# Shaping a minibinder against a Nitrosopumilus output domain

The target was a Nitrosopumilus output domain-containing protein from an uncultured archaeon, possibly just one domain of it: MLPDINKVKKALVSLALEESLLEIGGSKLLHDVFRILYEKFQSYLPDCYDHPEYLRGVFSELDSGTADVFLESINEKLEEFAYQKPIGEFLLKISKIKCKVI

The starting design was a 94-residue helical minibinder: DILFFFKLFYFLLPFFYILAKKLGGDNDELAKDLLFFAKRAIKNAIRLIKRYERAKKEGDKEEEEFFRRLIENKFSFAFDAFSEYFEKKEKKKQ

A model of the two together, with the target as the first chain:
């Protein structure tokens, strides 16, 4: 069953985050997000799967337009996996985090 | 060349999927996830390798090291995921 292999789902989410950032703002945006995660949470992209709340720090540091595009891109790249409960829950959590200012 | 080895590893991901399916048998959903992961990882790896090569050609040592580490982490992470899957299959056979 899918719940028994978290590393694959973690890799899928990490890939979606990375691809979204590169498409939106190239290596500059990717570096910025890596810096935010490292400085605030001592973490990197895959950890956002287990800790969606880290993306609150990322969303709050991005301008509103970039944060909106980032969330939309994540949803698009993971849409095929949204039927899987852990992925669907991740997408719901980050949407609530983005919507919930502060 | 380090980039050649990274390219070789990312192109071997479908092979790891074939092995998982051959050994897994009745776990089609997990095999489908591994296949989709492998396809996405290959596309992402090509994109990362291109950025790595550009940084190397331009002499941008910081950018080169950044993408080198990112590529290495994906390889290590992918290897761990396949290893964990095969370990679970072995235990279920016991």
């Amino acid at each position: 069953m899918l719940p028994d292999i978290n590393k694959v789902k973690k890799a899928l989410v990490s890939l979606a985050l990375e691809e979204s950032l590169l498409e939106i703002g190239g290596s500059k945006l990717l570096h910025d997000v890596f810096r935010i995660l490292y400085e605030k949470f001592q973490s990197y992209l895959p950890d956002c799967y287990d800790h969606p709340e880290y993306l609150r720090g990322v969303f709050s540091e991005l301008d509103s337009g970039t944060a909106d595009v980032f969330l939309e891109s994540i949803n698009e790249k993971l849409e095929e996996f949204a039927y899987q409960k852990p992925i669907g829950e991740f997408l719901l959590k980050i949407s609530k985090i983005k919507c919930k200012v502060i | 060349d380090i980039l050649f080895f990274f390219k070789l590893f990312y192109f071997l991901l479908p092979f790891f999927y074939i092995l998982a399916k051959k050994l897994g048998g009745d776990n089609d959903e997990l095999a489908k996830d591994l296949l989709f992961f492998a396809k996405r990882a290959i596309k992402n790896a090509i994109r990362l390798i291109k950025r790595y090569e550009r940084a190397k050609k331009e002499g941008d040592k910081e950018e080169e090291e950044f993408f080198r580490r990112l590529i290495e982490n994906k390889f290590s992470f992918a290897f761990d995921a396949f290893s964990e899957y095969f370990e679970k299959k072995e235990k279920k056979k016991q």

The site was largely helical. The target offered a hydrophobic strip of Val8, Ala11, Leu12 and Leu15, with its N-terminal loop at one end and acidic Glu18, Glu19 and Glu23 at the other. Patches around its Phe34 and Phe81 flanked the strip. The starting binder could not be placed reliably on the target.

All structures and effects on binding were computed, and none was tested experimentally.

## The central strip and its surroundings

Round 1 made A41G in binder helix 2, where Ala41 had no assignable contacts. With this mutation, binding would probably have stayed about the same, and the starting design was retained. Gly41 only grazed target Leu15, and with no side chain it had little to offer there.

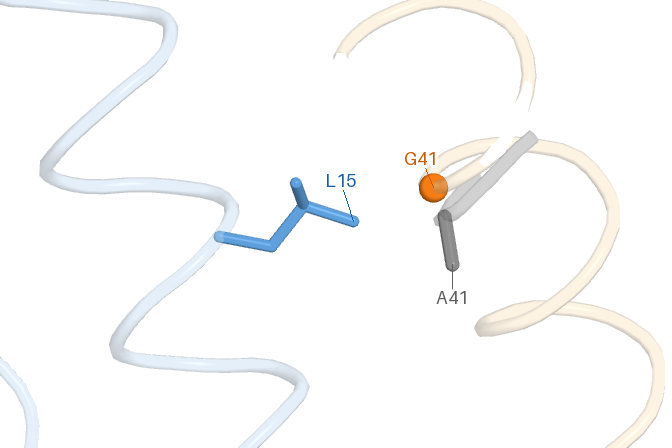
A41G beside target Leu15, with the old side chain in gray, the new in orange and target residues in blue. Here and below, any dashes link polar atoms that lie close in one sampled model; some don't hold up in repeat predictions, and the text doesn't count them.

Round 2 combined A41V+K88Y, in helices 2 and 3. Neither old residue had a dependable position against the target. Given these mutations, the variant was expected to surpass the starting design in binding, and both were carried forward. Val41 merely brushed target Leu15, while Tyr88 lay against target Pro3. Aromatic rings often pack well on proline, although the tyrosine's contribution could not be separated from the valine's.

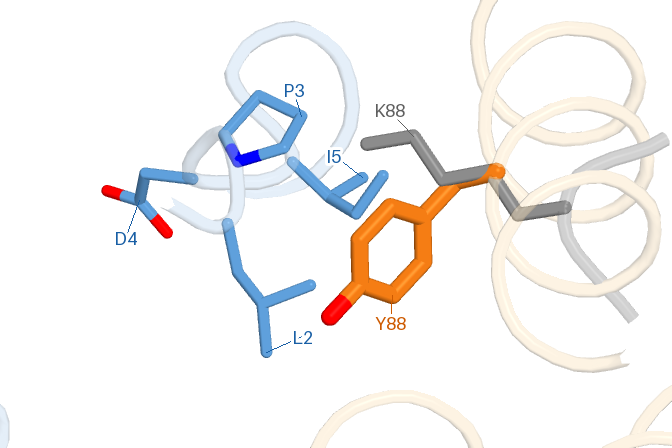
K88Y beside target Leu2, Pro3, Asp4 and Ile5.

Round 3 introduced F5T+F37Y. Binder Phe5, in helix 1, made no lasting target contact, whereas Phe37, in helix 2, covered target Ala11, Leu12 and Leu15. The resulting interface was predicted to be far better than that of the best design so far, and both mutations were kept. Thr5 also lacked steady contacts, and Tyr37 covered the same three residues. Elsewhere, binder Glu29 gained packing with target Ile5 and a salt bridge to Lys9, and binder Leu30 met target Val8. Helix 2 may have become better seated, through either mutation or both.

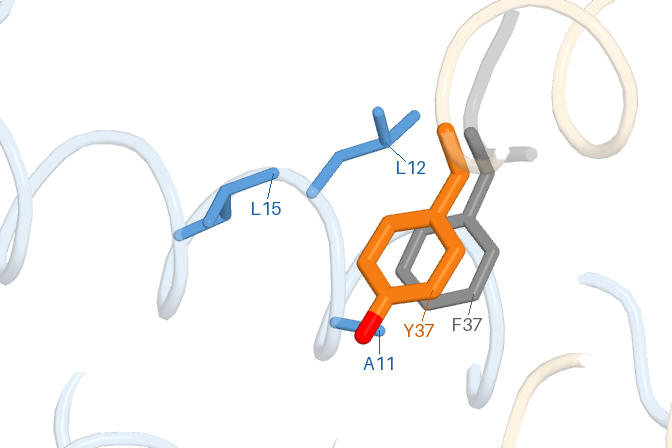
F37Y with target Ala11, Leu12 and Leu15.

Round 4 tried Y37W+Y88G, replacing the binder's tyrosine on the central strip and the one then resting on target Met1 and Leu2. For this variant, predicted binding deteriorated sharply, and no reliable bound arrangement remained. Tryptophan may have been too bulky, while glycine removed a packing surface and could have loosened helix 3.

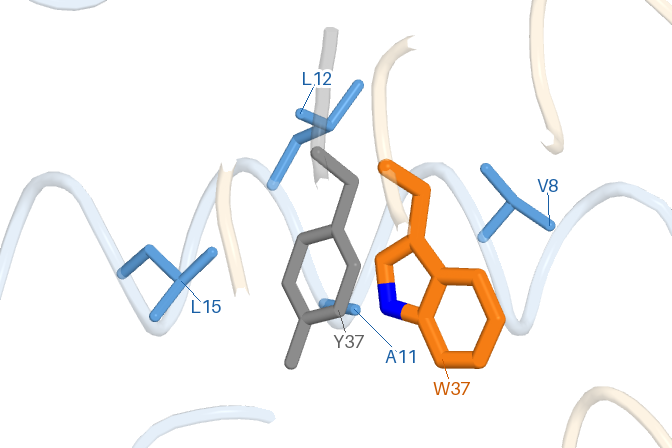
Y37W with target Val8, Ala11, Leu12 and Leu15.

Round 5 made Y37Q alone, exchanging the ring over target Ala11, Leu12 and Leu15 for a flexible amide. This form was predicted to grip the target far less tightly than the best design so far. It could no longer be positioned with confidence, suggesting that the nonpolar strip needed a broad ring face that glutamine could not supply.

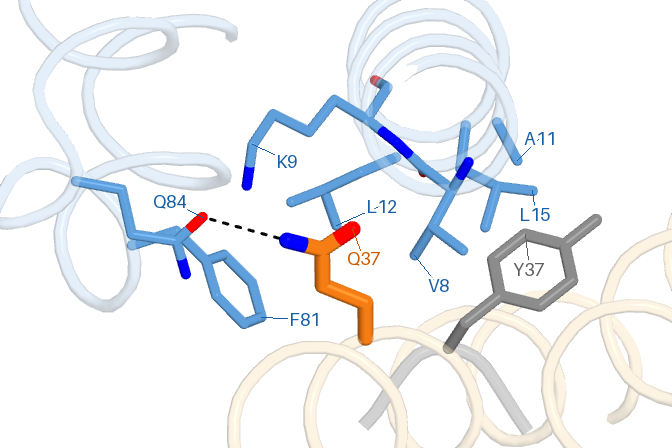
Y37Q amid target residues including Ala11, Leu12, Leu15 and Phe81.

Round 6 paired L34K+F36W in helix 2. Binder Leu34 had skimmed target Val8, and binder Phe36 had nestled against target Leu12, Glu80 and Phe81. Compared with the best design so far, the variant's modelled binding was judged far worse. It had no trustworthy placement from which to read contacts. A charge beside the hydrophobic strip or an oversized ring could each have been responsible.

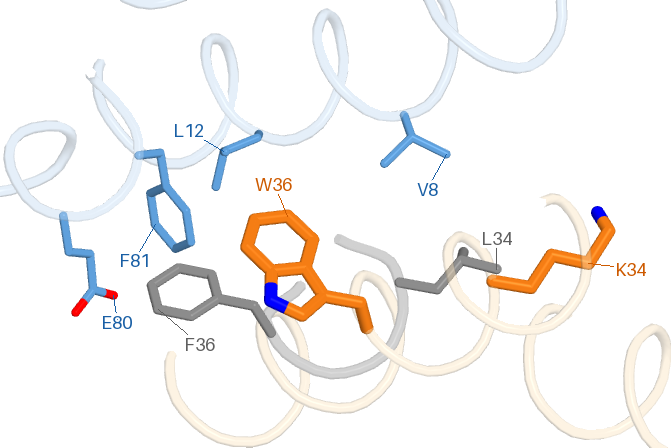
L34K+F36W with target Val8, Leu12, Glu80 and Phe81.

## The acidic end and the Phe34 patch

Round 7 brought L70Y+Y88K into helix 3. Binder Leu70 had packed against target Glu18 and Phe34, and binder Tyr88 against target Met1 and Leu2. With these mutations, binding would probably have been severely compromised. Tyr70 hydrogen-bonded to target Glu18 and reached Leu22 but left Phe34, while Lys88 touched only target Leu2. Binder Glu63 also lost its hydrogen bond to target His31. The new contacts apparently did not repay the disruption, which could have come from either position.

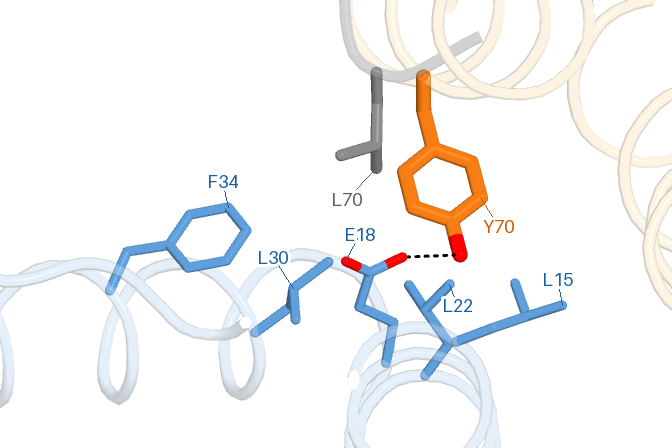
L70Y among target Leu15, Glu18, Leu22, Leu30 and Phe34.

Round 8 tested R40I+E63Y. Binder Arg40, in helix 2, had formed a salt bridge with target Glu19 while sitting near the like charge of target Lys77. Binder Glu63, in helix 3, had hydrogen-bonded to target Ser27 and His31. Given this pair, binding was expected to fall short of the best design so far. Ile40 met target Leu15 and Tyr63 leaned on target Ser27 and His31, but salt bridges to target Lys9, Glu19 and Glu23 disappeared. Packing seemed a poor exchange for matched polar partners.

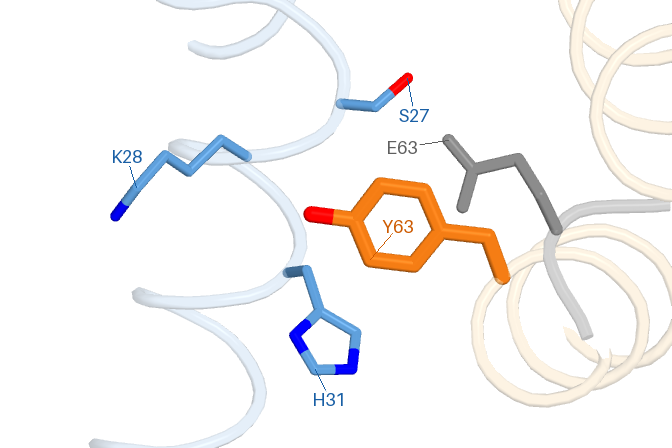
E63Y beside target Ser27, Lys28 and His31.

Round 9 made L48Q+Y85F. Binder Leu48, in helix 2, had lightly touched target Glu18 and Leu22, and Tyr85, in helix 3, had just reached target Pro3. The modelled interface was likely far worse than that of the best design so far. Gln48 kept the same faint contacts, Phe85 held none steadily, and binder Glu29 lost target Ile5, Lys9 and Gln84. The small local changes did not explain so large a drop.

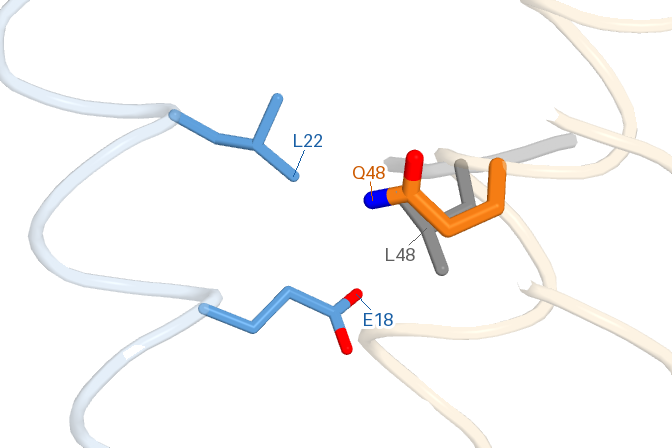
L48Q beside target Glu18 and Leu22.

Round 10 introduced K74L in helix 3, where lysine had lain against target Leu15 and paired with Glu18. For this variant, predicted binding deteriorated. Leu74 scarcely reached target Leu15 and could form no salt bridge, and binder Glu29 again lost its three partners. Lysine probably suited this boundary because its hydrocarbon stem met the strip while its charged tip met the acid.

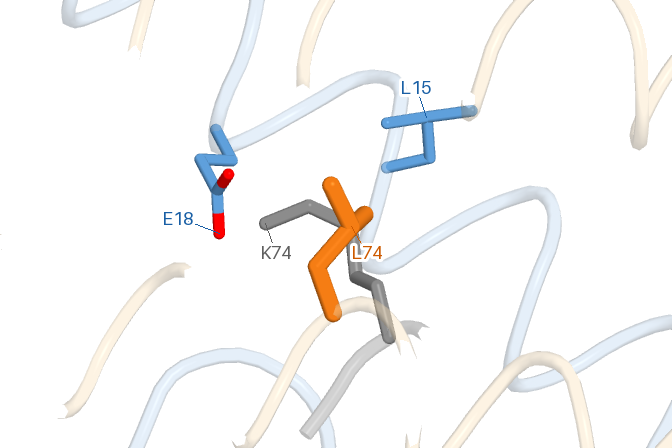
K74L with target Leu15 and Glu18.

## The N-terminal end and the flanks

Round 11 tried L34F, enlarging a helix 2 residue that had only skimmed target Val8. This form was predicted to hold the target less tightly than the best design so far. Phe34 packed more fully on that valine, but binder Glu29 lost target Ile5 and its hydrogen bond to Gln84, and binder Leu30 left target Pro3. The extra bulk may have displaced its neighbours.

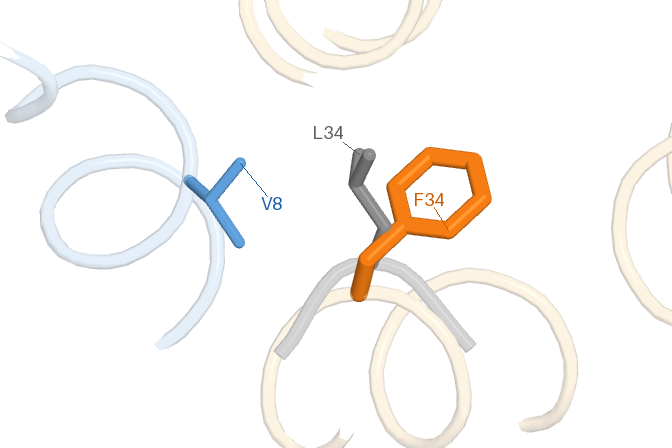
L34F beside target Val8.

Round 12 combined E29D+F66I. Binder Glu29, in helix 2, had engaged target Ile5, Lys9 and Gln84, while Phe66, in helix 3, had covered target Leu30, His31 and Phe34. Set against the best design so far, its computed binding was judged much worse, and its position on the target became uncertain. Aspartate preserved charge and isoleucine hydrophobicity, but either may have lacked the necessary reach or shape.

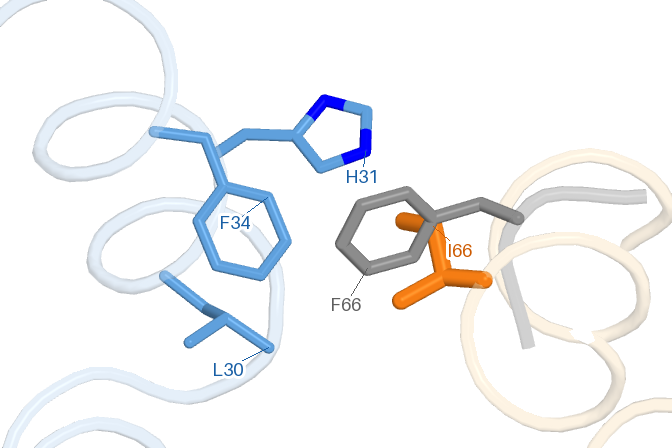
F66I with target Leu30, His31 and Phe34.

Round 13 made F36Y, adding a hydroxyl to the binder ring that touched target Leu12, Glu80 and Phe81. Had it been adopted, binding would probably have suffered. Tyr36 kept the two hydrophobic partners and hydrogen-bonded to target Glu80, but other binder residues lost packing on target Pro3, Ile5 and Leu15. Accommodating the hydroxyl may have shifted the binder.

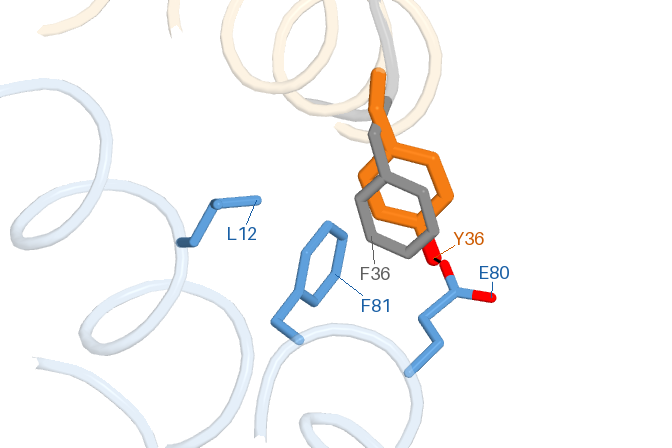
F36Y with target Leu12, Glu80 and Phe81.

Round 14 tested L30F in helix 2, where the binder's leucine had rested on target Pro3, Ile5 and Val8. Given L30F, the variant was expected to bind better than the best design so far, and it was carried forward. Phe30 kept all three partners and added target Asp4. Binder Asp33 and Arg40 gained packing on target Val8 and Leu15, respectively, although binder Glu29 lost its hydrogen bond to target Gln84. The loop seemed to have room for a broader side chain.

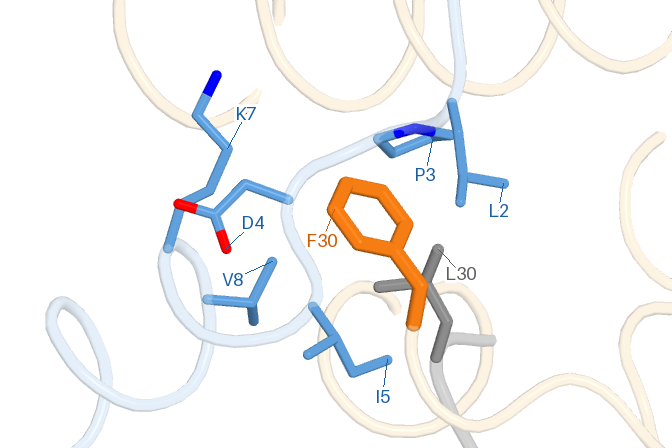
L30F among target residues including Pro3, Asp4, Ile5 and Val8.

## Where helices 2 and 3 meet the target

Round 15 paired N44H+F77T. Binder Asn44 had touched target Leu15 and hydrogen-bonded to Glu19, while binder Phe77 had covered target Lys7, Val8 and Ala11. The predicted interface was worse than that of the best design so far. His44 moved its hydrogen bond to target Glu18, and Thr77 retained only a glancing contact with target Ala11. Lost aromatic coverage was a plausible cause, though the histidine could also have contributed.

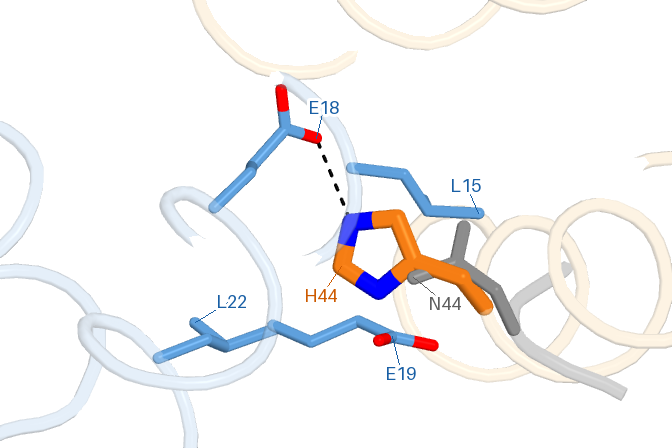
N44H with target Leu15, Glu18, Glu19 and Leu22.

Round 16 introduced E29R+V41Y. Binder Glu29 had contacted target Ile5 and paired with Lys9, and binder Val41 had brushed target Leu15. For this variant, predicted binding fell steeply. Arg29 lost the salt bridge and lay against target Tyr83. Tyr41 spread over the strip and hydrogen-bonded to the backbone of target Val8 and Leu12, while binder Phe30 and Asp33 came away from that valine. Charge reversal, crowding or both may have unseated helix 2.

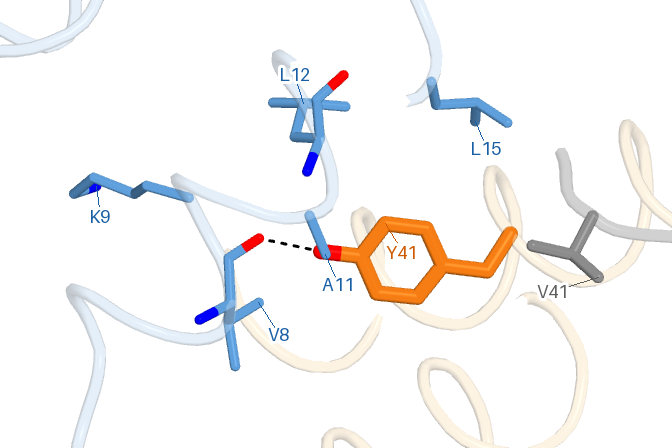
V41Y with target Val8, Lys9, Ala11, Leu12 and Leu15.

Round 17 made R51K+L70V. Binder Arg51, in helix 2, had grazed target Leu22, Gly26 and Ser27, and binder Leu70 had packed against target Glu18 and Phe34. This form was predicted to grip far less tightly than the best design so far. Lys51 settled on target Leu22, but Val70 hardly reached either former partner, and binder Lys74 lost target Leu15. Shortening residue 70 was a possible cause that this pair alone could not establish.

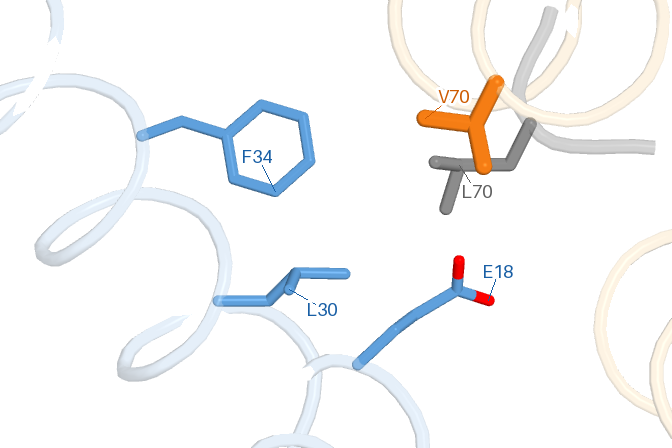
L70V with target Glu18, Leu30 and Phe34.

Round 18 tried A81L at a helix 3 position with no persistent target contact. Against the best design so far, its modelled binding was judged worse. Leu81 reached target Lys7 and Val8, while binder Phe77 lost that same valine. The leucine apparently competed for surface that a neighbour already covered.

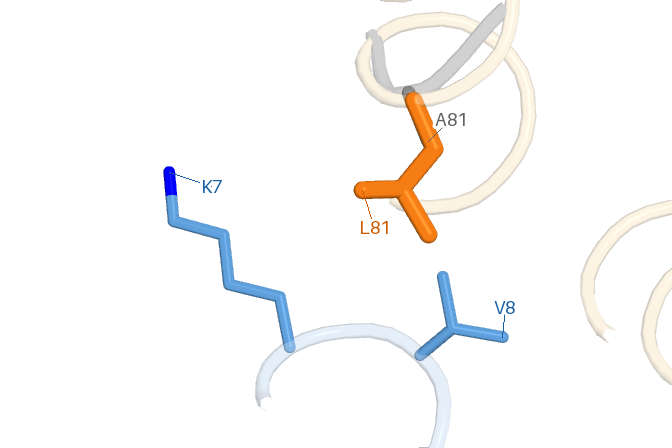
A81L beside target Lys7 and Val8.

Round 19 made L70V alone, shortening the binder side chain that spanned target Glu18 and Phe34. With this single mutation, binding was predicted to be greatly weakened. Val70 kept target Phe34 but lost Glu18, and binder Glu29 left target Ile5. L70V was thus sufficient for a large loss without R51K. Together with the tyrosine variant, this suggested a space fitted to leucine, although valine's lower preference for helices may also have mattered.

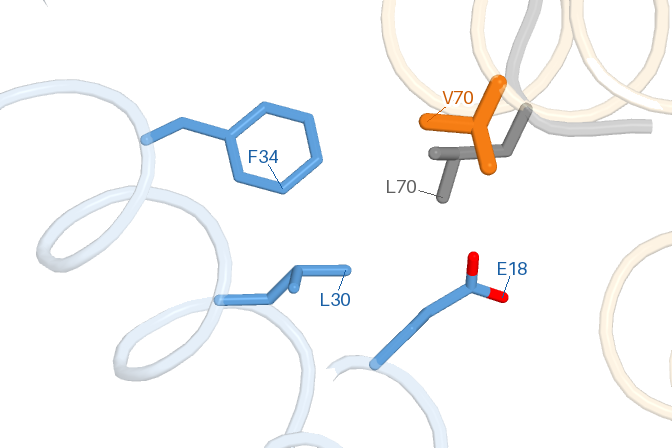
L70V beside target Glu18, Leu30 and Phe34.

## The interface as a whole

The best design overall came from round 14 and carried F5T+L30F+F37Y+A41V+K88Y. It had a confidently modelled interface and was predicted to bind far better than the start.

Its sequence was: DILFTFKLFYFLLPFFYILAKKLGGDNDEFAKDLLFYAKRVIKNAIRLIKRYERAKKEGDKEEEEFFRRLIENKFSFAFDAFSEYFEYKEKKKQ

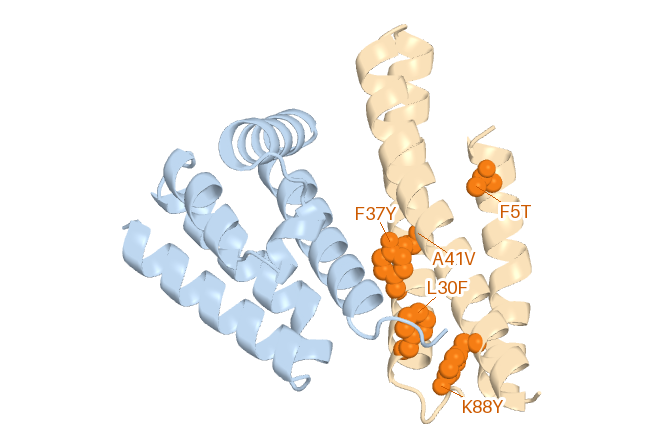
The final complex, with the target in pale blue, the binder in pale orange and side chains that differ from the start as orange spheres.

The predictions favored a binder that laid aromatic rings along the target's hydrophobic strip and N-terminal loop: Tyr37 and Phe77 on the strip, and Phe30 and Tyr88 at the loop. On the flanks, binder Phe36 met target Phe81, while binder Phe66 and Leu70 met target Phe34. Single mutations supported phenylalanine at 30 and 36, a ring at 37 and leucine at 70. The evidence at 66, 77 and 88 came only from paired changes.

Around this core, the favored design matched the target's charges. Binder Glu29 and Asp33 paired with target Lys9, and binder Glu84 with target Lys7. Binder Lys74, Arg40 and Arg47 paired with target Glu18, Glu19 and Glu23, respectively, while binder Asn44 and Glu63 supplied hydrogen bonds.

The predictions disfavored trading those salt bridges for hydrophobic contacts, shortening the core side chains, and adding bulk at binder positions 34 and 81. Tryptophan at 36 or 37 and tyrosine at 41 were also suspect, though each was tried only in a pair. A new contact was most promising when it extended the packing while leaving its neighbours largely in place.